The binder covered a surface of an acyl dehydratase from Actinomycetes where several β-strands, bearing both charged and nonpolar side chains, lay beside a stretch of loop. It was an antibody Fv of 220 residues, numbered here sequentially along each chain. All structures and binding effects described below were computed, and none should be taken as an experimental finding.

Target sequence: MRVFTSPDQLEDAVGADLGASDWLPITQERIDRFADATDDHQWIHVDPERAKAGPFGAPIAHGYLTAALLPALMRQIYRVEARMAVNYGLNKLRFPAPVRVGSSVRAVVRLVEVTKVADAVQVVSTATVEIRGETKPAVVAEVVGRFYL

Starting design: VH: EVQLQESGPSLVKPSQTLSLTCSVTGDSITNSYASWIRKFPGNKLEYMGYIEAGGDTNYHPSLKSRISITRDTSKNQYYLQLNSVTTEDTATYYCARDNGEYWGQGTSVTVSS VL: DIVLTQSPATLSVTPGDSVSLSCRASQSVDVFLHWYQQKSHESPRLLIKYAVLRFSGIPSRFSGSGSGTDFTLSINSVETEDFGMYFCQQFYSGPFTFGGGTKLEIK

Modelled complex:
Amino acid sequence: MRVFTSPDQLEDAVGADLGASDWLPITQERIDRFADATDDHQWIHVDPERAKAGPFGAPIAHGYLTAALLPALMRQIYRVEARMAVNYGLNKLRFPAPVRVGSSVRAVVRLVEVTKVADAVQVVSTATVEIRGETKPAVVAEVVGRFYL
Amino acid sequence: EVQLQESGPSLVKPSQTLSLTCSVTGDSITNSYASWIRKFPGNKLEYMGYIEAGGDTNYHPSLKSRISITRDTSKNQYYLQLNSVTTEDTATYYCARDNGEYWGQGTSVTVSS
Amino acid sequence: DIVLTQSPATLSVTPGDSVSLSCRASQSVDVFLHWYQQKSHESPRLLIKYAVLRFSGIPSRFSGSGSGTDFTLSINSVETEDFGMYFCQQFYSGPFTFGGGTKLEIK
């Protein structure tokens, strides 16, 4: 894990590969909790017997579940020592492949841009959520964070 | 450390079946995908196909009628079978794992009478 | 099939020069493009994945850029160990394809 304590350190790391998170298994329990939280109980996510006979051969995670994991996965890769951190949004978000229950995912991160905005430092990163043993990732994203040092 | 090693015949006659083995040491293949890639004389690379951790395969359309990629997780091995070979199948054959993060050393195969 | 066109076919340079290698796809491959190096009598070696992410253990003089149809591999201050072949490979859609390669050779 890499720790940044100043805007200059962040600027110096633009273009660097910051590495990868650990593999996180995606369980049915996690999917069911996300379904409950978002009121999205579509059978492809929450009905194992029906999903087994369906187009994916197993239940799949919600695309937004895999995107929602980004803050936790990225925190394993780098940290900014700040008084406050804000998830400002995403410039790009794509879901190239589904995540079947029992699959494991990890994030890979690269800093793209660091700028000063008002009383914060804005950090733009690429984040890719890989699926273990598969050719295409679950998520391709460009993530925007703001840090108040 | 993960290592891949291709093995099989270096000479195969036309119309026969080419069978290659990729032996993996240092990690289990259960959660990996693997690809077979060949390099022709003249340094052209061809992606022949892959097998994903769930067992799904994808083959180059020009090879689809005569290629088979399989695995045996208990032996930690991947297999390539290419039927009805011709002299145009003369190449160095590689197995590769996970986005090309690991490659075997390659095995040279000549198809000749 | 998605055709990847690499240019130049051969690039002759002196150690210490900085160079850029081009890969152009016949249609968008988004960021689903890898760069490999292959030296004589060696296996290919992954340099850059997802167009821009330098693989673990690859020297920082290597960098990738681009998305869609136009991609660049840059080598800042070429070292003698960098001479060899460089290939791009798309994994956007099947069949997955390689470019024809760029040979980086000593001037």

Residues marked VH or VL belong to the binder, and unmarked residues to the target. In the starting model, VH lay mainly along the loop from Arg132 to Thr135. VL covered Pro96, Pro137 and the neighbouring strands, forming salt bridges to Lys92 and Glu130. Each trial mutated the best design so far, called the working design, and was compared with it.

The first trial combined VH N99T with VL L53I. VH Asn99, in CDR-H3, only grazed Glu130 and Thr135, while VL Leu53, in CDR-L2, rested on Val108 and Arg110. The prediction was essentially unchanged binding, and the starting design was retained. The threonine made no stable contact, and the isoleucine kept Val108 but left Arg110, suggesting that the lost contacts contributed little.

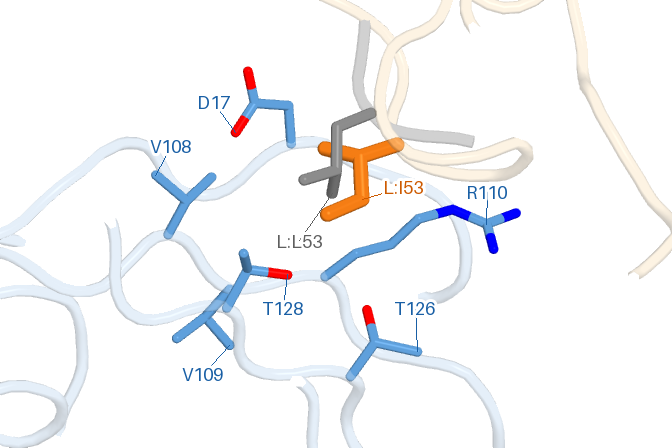
VL L53I is shown near Val108 and Arg110, with the old side chain in gray, the new one in orange and target residues in blue. Only one of the repeated predictions is pictured each time, with dashes for its possible hydrogen bonds; the text follows the consensus of the predictions, so the two can differ.

The second trial introduced Y50S and E52D into VH CDR-H2. VH Tyr50 packed against Thr135, and VH Glu52 hydrogen-bonded to that residue while lying against the like-charged Glu134. In silico, affinity fell sharply, and the pair was discarded. The variant could not be placed on the target with confidence. Shortening both side chains may have stripped support from Thr135 without removing the repulsive charge.

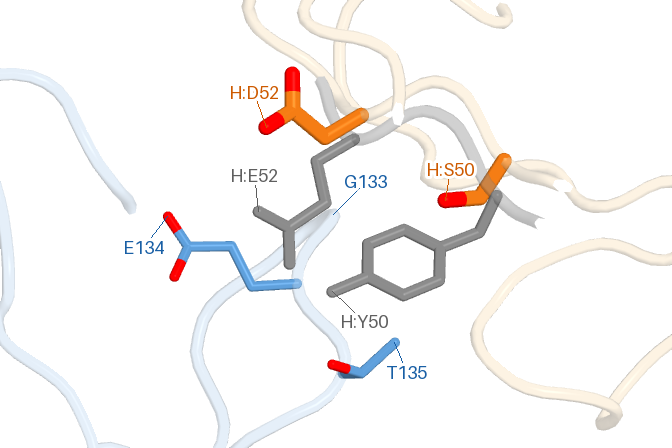
VH Y50S and E52D are shown beside Gly133, Glu134 and Thr135.

The third trial made VH S32G in CDR-H1, where the serine only brushed Gly133. As a result, predicted affinity was lost, and the serine stayed. The glycine was equally peripheral, but the adjacent VH Asn31 lost its backbone hydrogen bond to Gly133. Ser32 of VH therefore seemed to help shape its loop, a role that flexible glycine would fill poorly.

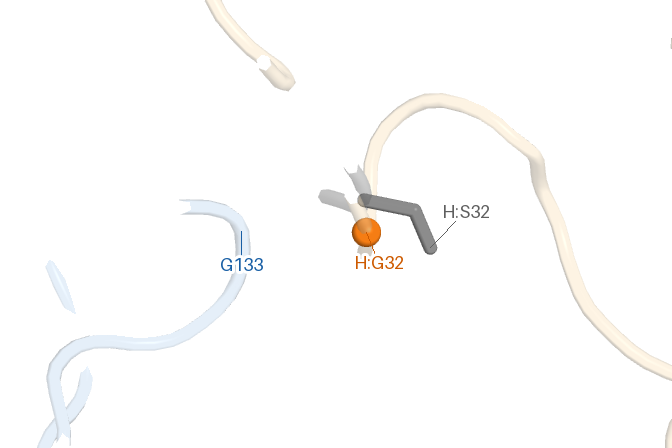
VH S32G is shown with Gly133.

The fourth trial tested VL F96P in CDR-L3, replacing a ring that lay against Thr135. Following this mutation, the Fv was expected to bind less tightly, so it was not kept. Proline made no lasting contact with the target, probably because it was too short to reach the threonine; it may also have constrained the backbone.

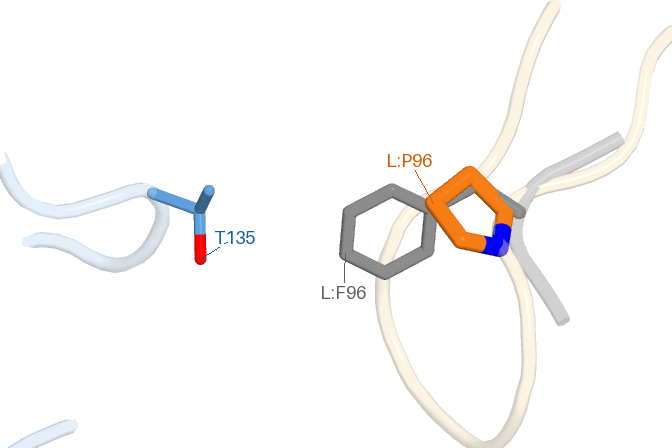
VL F96P is shown with Thr135.

The fifth trial paired VL V31M with VL F91Q. VL Val31 contacted Val140, whereas VL Phe91 lay at the fringe of Thr135 and Lys136. Computed affinity decreased greatly relative to the working design, which stood. No reliable binding orientation emerged. Methionine may have crowded Val140, or the aromatic ring may have been needed to support the binder's loops, but the two effects could not be separated.

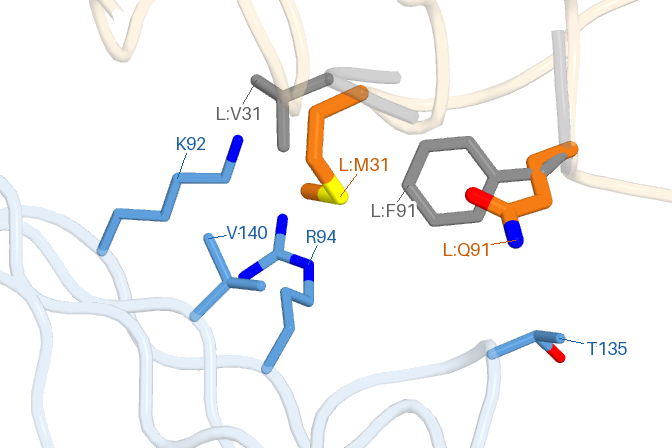
VL V31M and F91Q are shown with Lys92, Arg94, Thr135 and Val140.

The sixth trial examined VL F32L in CDR-L1, where phenylalanine packed against Pro96, Pro137 and Val140. The prediction was enhanced binding, and this variant became the working design. Leucine retained both prolines and relinquished Val140. Since the gain came with less contact, the smaller nonpolar side chain perhaps fitted the proline surface more comfortably than a rigid ring.

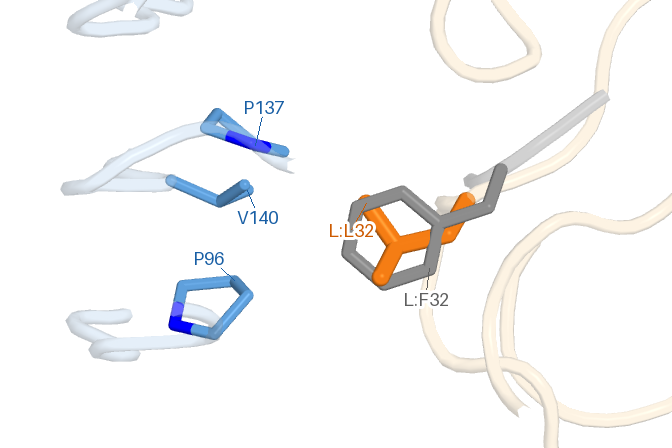
VL F32L is shown against Pro96, Pro137 and Val140.

The seventh trial combined VH N99D with VL L32V, altering the asparagine at the edge of Glu130 and Thr135 and the leucine on the two prolines. In silico, the pair lowered affinity substantially, and it was dropped. The model found no convincing arrangement for the complex. Aspartate could have been repelled by Glu130, and valine may have been too short for the prolines; either might account for the loss.

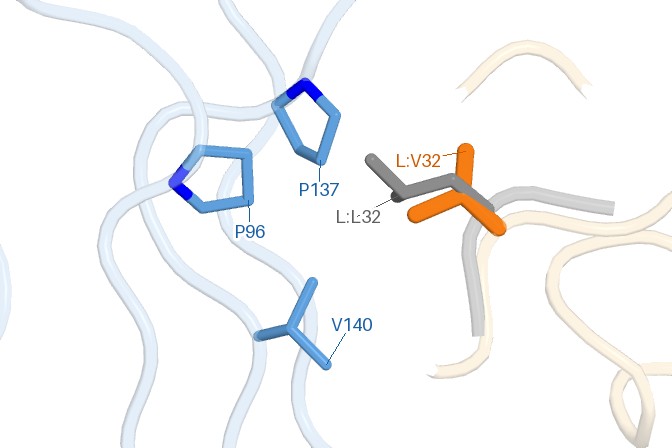
VL L32V is shown with Pro96, Pro137 and Val140, the variant being superimposed on the earlier design's pose.

The eighth trial introduced VH G54R and VL V52T. VH Gly54 had no persistent contact, and VL Val52 made a backbone hydrogen bond to Arg110. Together they brought a gain in predicted affinity, and both were carried forward. The threonine preserved the hydrogen bond and also packed against Arg110, while the arginine lay against Arg100 despite their like charges. Added contact area may have outweighed the repulsion, although neither mutation could be credited alone.

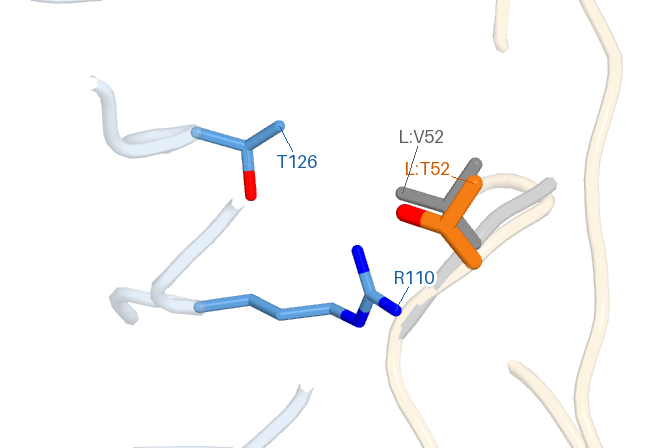
VL V52T is shown with Arg110 and Thr126.

The ninth trial made VH Y50R and VH A53L. The tyrosine rested on Thr135, and the alanine fitted against Gly133, sharing a backbone hydrogen bond with it. The resulting Fv was expected to bind far less tightly and was set aside. Both new residues made only marginal contact, and VH Asn31 lost its hold on Arg132 and Gly133. New contacts elsewhere, including a salt bridge from VH Arg54 to Asp17, did not compensate. The longer side chains probably disturbed the close approach to the target loop.

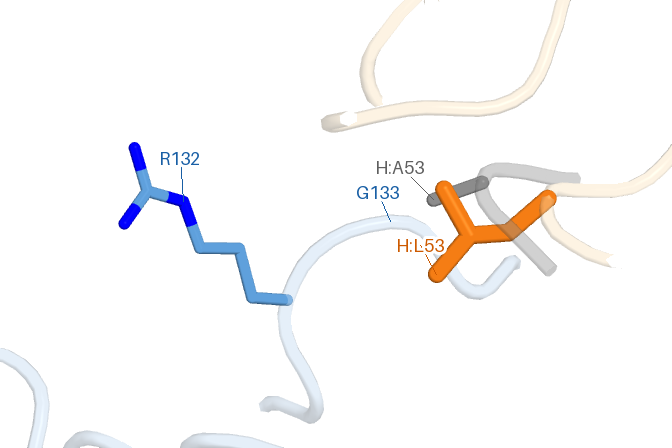
VH A53L is shown with Arg132 and Gly133.

The tenth trial paired VH Y33V with VH E52L. The tyrosine spanned Gly133 to Thr135, and the glutamate hydrogen-bonded to Thr135 beside the acidic Glu134. Computed affinity increased, and the pair entered the working design. Valine touched only Gly133 and leucine only Glu134, but VH Asn99 now packed against Thr135 and hydrogen-bonded to the Glu134 backbone. Relief of charge repulsion and more room for CDR-H3 were both plausible contributors.

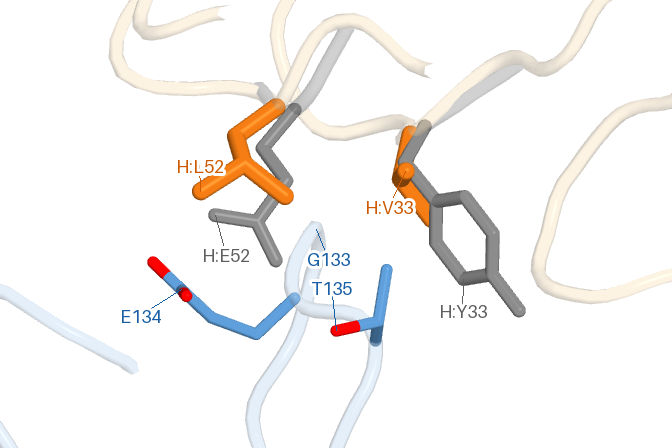
VH Y33V and E52L are shown along Gly133, Glu134 and Thr135.

The eleventh trial tested VH N99M, replacing the asparagine that now engaged Glu134 and Thr135. The model indicated no appreciable effect on binding, and the asparagine was retained. Methionine kept the packing on Thr135 without the hydrogen bond, while VH Glu101 gained a salt bridge to Arg106. The hydrogen bond thus appeared dispensable, or its loss was offset.

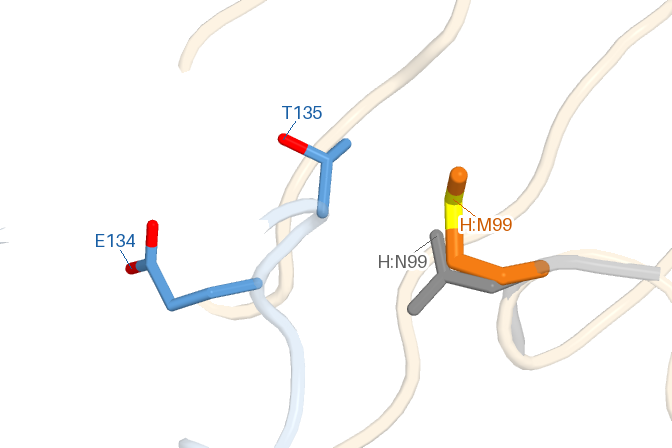
VH N99M is shown with Glu134 and Thr135.

The twelfth trial combined VH V33I with VH N99K, changing the valine on Gly133 and the same asparagine. In silico, affinity dropped steeply, and neither mutation was adopted. Isoleucine reached from Gly133 to Thr135, lysine packed against Thr135 and hydrogen-bonded to its backbone, and VL Leu32 gained contact with Lys136. These contacts did not explain the loss, though the cost of partly burying a charge was one possibility.

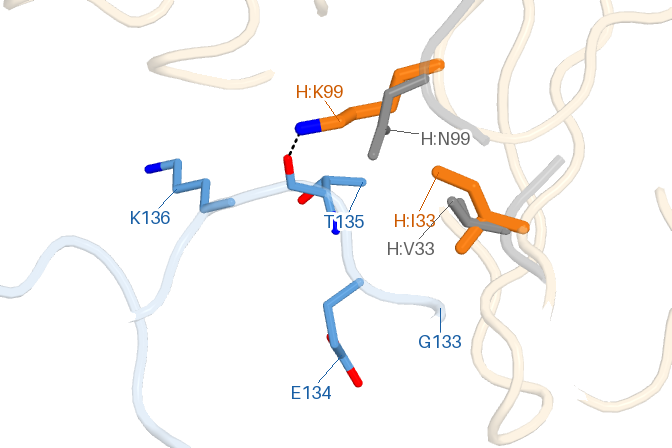
VH V33I and N99K are shown beside the loop from Gly133 to Lys136.

The thirteenth trial introduced VH N31L and VH V33A. VH Asn31 lay against Arg132 with a backbone hydrogen bond to Gly133, which the valine also touched. Predicted affinity was neither clearly gained nor lost, leaving the working design unchanged. Both replacements preserved those contacts, and the hydrogen bond from VH Asn99 moved to the Thr135 backbone. This tolerance was consistent with recognition that depended largely on the main chain.

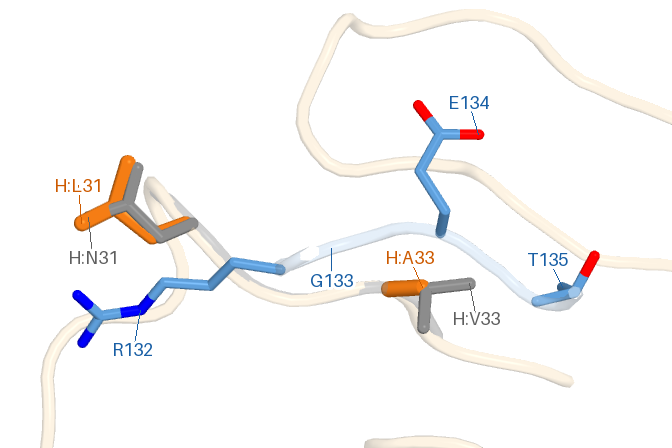
VH N31L and V33A are shown beside the loop from Arg132 to Thr135.

The fourteenth trial made VH Y50H and VL F96M, at two aromatic residues that both contacted Thr135. This Fv was expected to bind about as tightly as the working design and did not replace it. Histidine and methionine each maintained the contact. Set against the earlier serine, arginine and proline variants, this suggested that continued packing on Thr135 mattered more than the exact residues providing it.

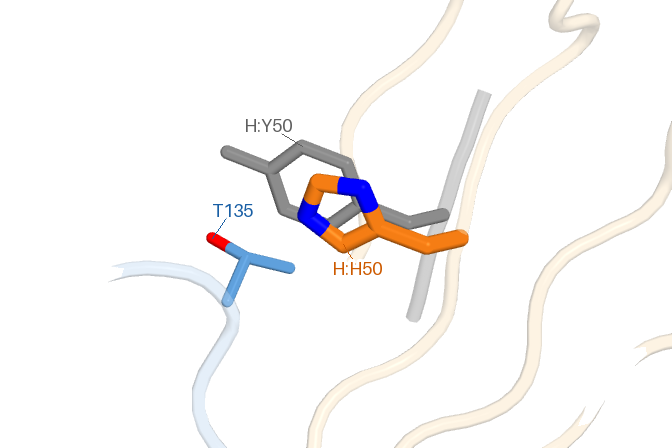
VH Y50H is shown with Thr135.

The fifteenth trial paired VH S32V with VL D30Y. The serine skirted Gly133, and the aspartate formed a salt bridge with Lys92. Computed affinity decreased, and the pair was rejected. Valine remained peripheral, while tyrosine gave up the salt bridge and lay against Arg94. The lost charge pair was a likely cause, but the earlier glycine result left open a contribution from replacing VH Ser32.

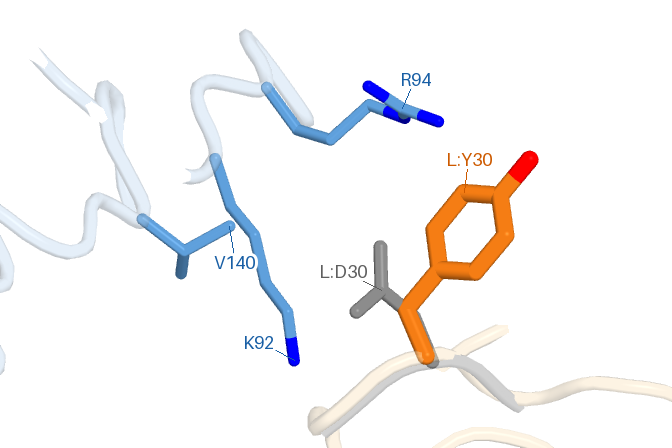
VL D30Y is shown with Lys92, Arg94 and Val140.

The best design overall was therefore that of the tenth trial, carrying VH Y33V, E52L and G54R with VL F32L and V52T. It was predicted to bind far better than the starting design, through a confidently modelled interface in which VH Arg54 also formed a salt bridge with Glu134.

Final design: VH: EVQLQESGPSLVKPSQTLSLTCSVTGDSITNSVASWIRKFPGNKLEYMGYILARGDTNYHPSLKSRISITRDTSKNQYYLQLNSVTTEDTATYYCARDNGEYWGQGTSVTVSS VL: DIVLTQSPATLSVTPGDSVSLSCRASQSVDVLLHWYQQKSHESPRLLIKYATLRFSGIPSRFSGSGSGTDFTLSINSVETEDFGMYFCQQFYSGPFTFGGGTKLEIK

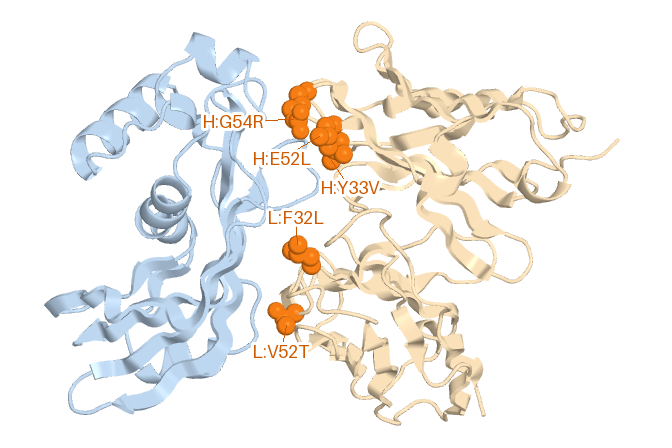
The whole final complex is shown with the target in pale blue, the binder in pale orange and the side chains that differ from the start as orange spheres.

Taken together, the predictions favored a close fit around the loop from Arg132 to Thr135. Gly133 was held by backbone hydrogen bonds from VH positions 31 and 53, with serine at VH 32, alanine at VH 53 and valine or alanine at VH 33. Thr135 was best covered by a ring at VH 50 and a sizeable nonpolar side chain at VL 96, while Glu134 suited leucine at VH 52 and arginine at VH 54. On the remaining surface, the favored design placed leucine at VL 32 against Pro96 and Pro137, valine at VL 31 against Val140 and threonine at VL 52 beside Arg110. It also kept VL Asp30 paired with Lys92, and VL Lys49 and VL Tyr50 with Glu130, although the latter two were never varied.

The predictions argued most directly against glycine at VH 32 and proline at VL 96. With less certainty, because the evidence came from paired mutations, they also disfavored a charge at VH 99, an acid at VH 52, added bulk at VH 53, loss of the rings at VH 50 or VL 91, and removal of the salt bridge to Lys92.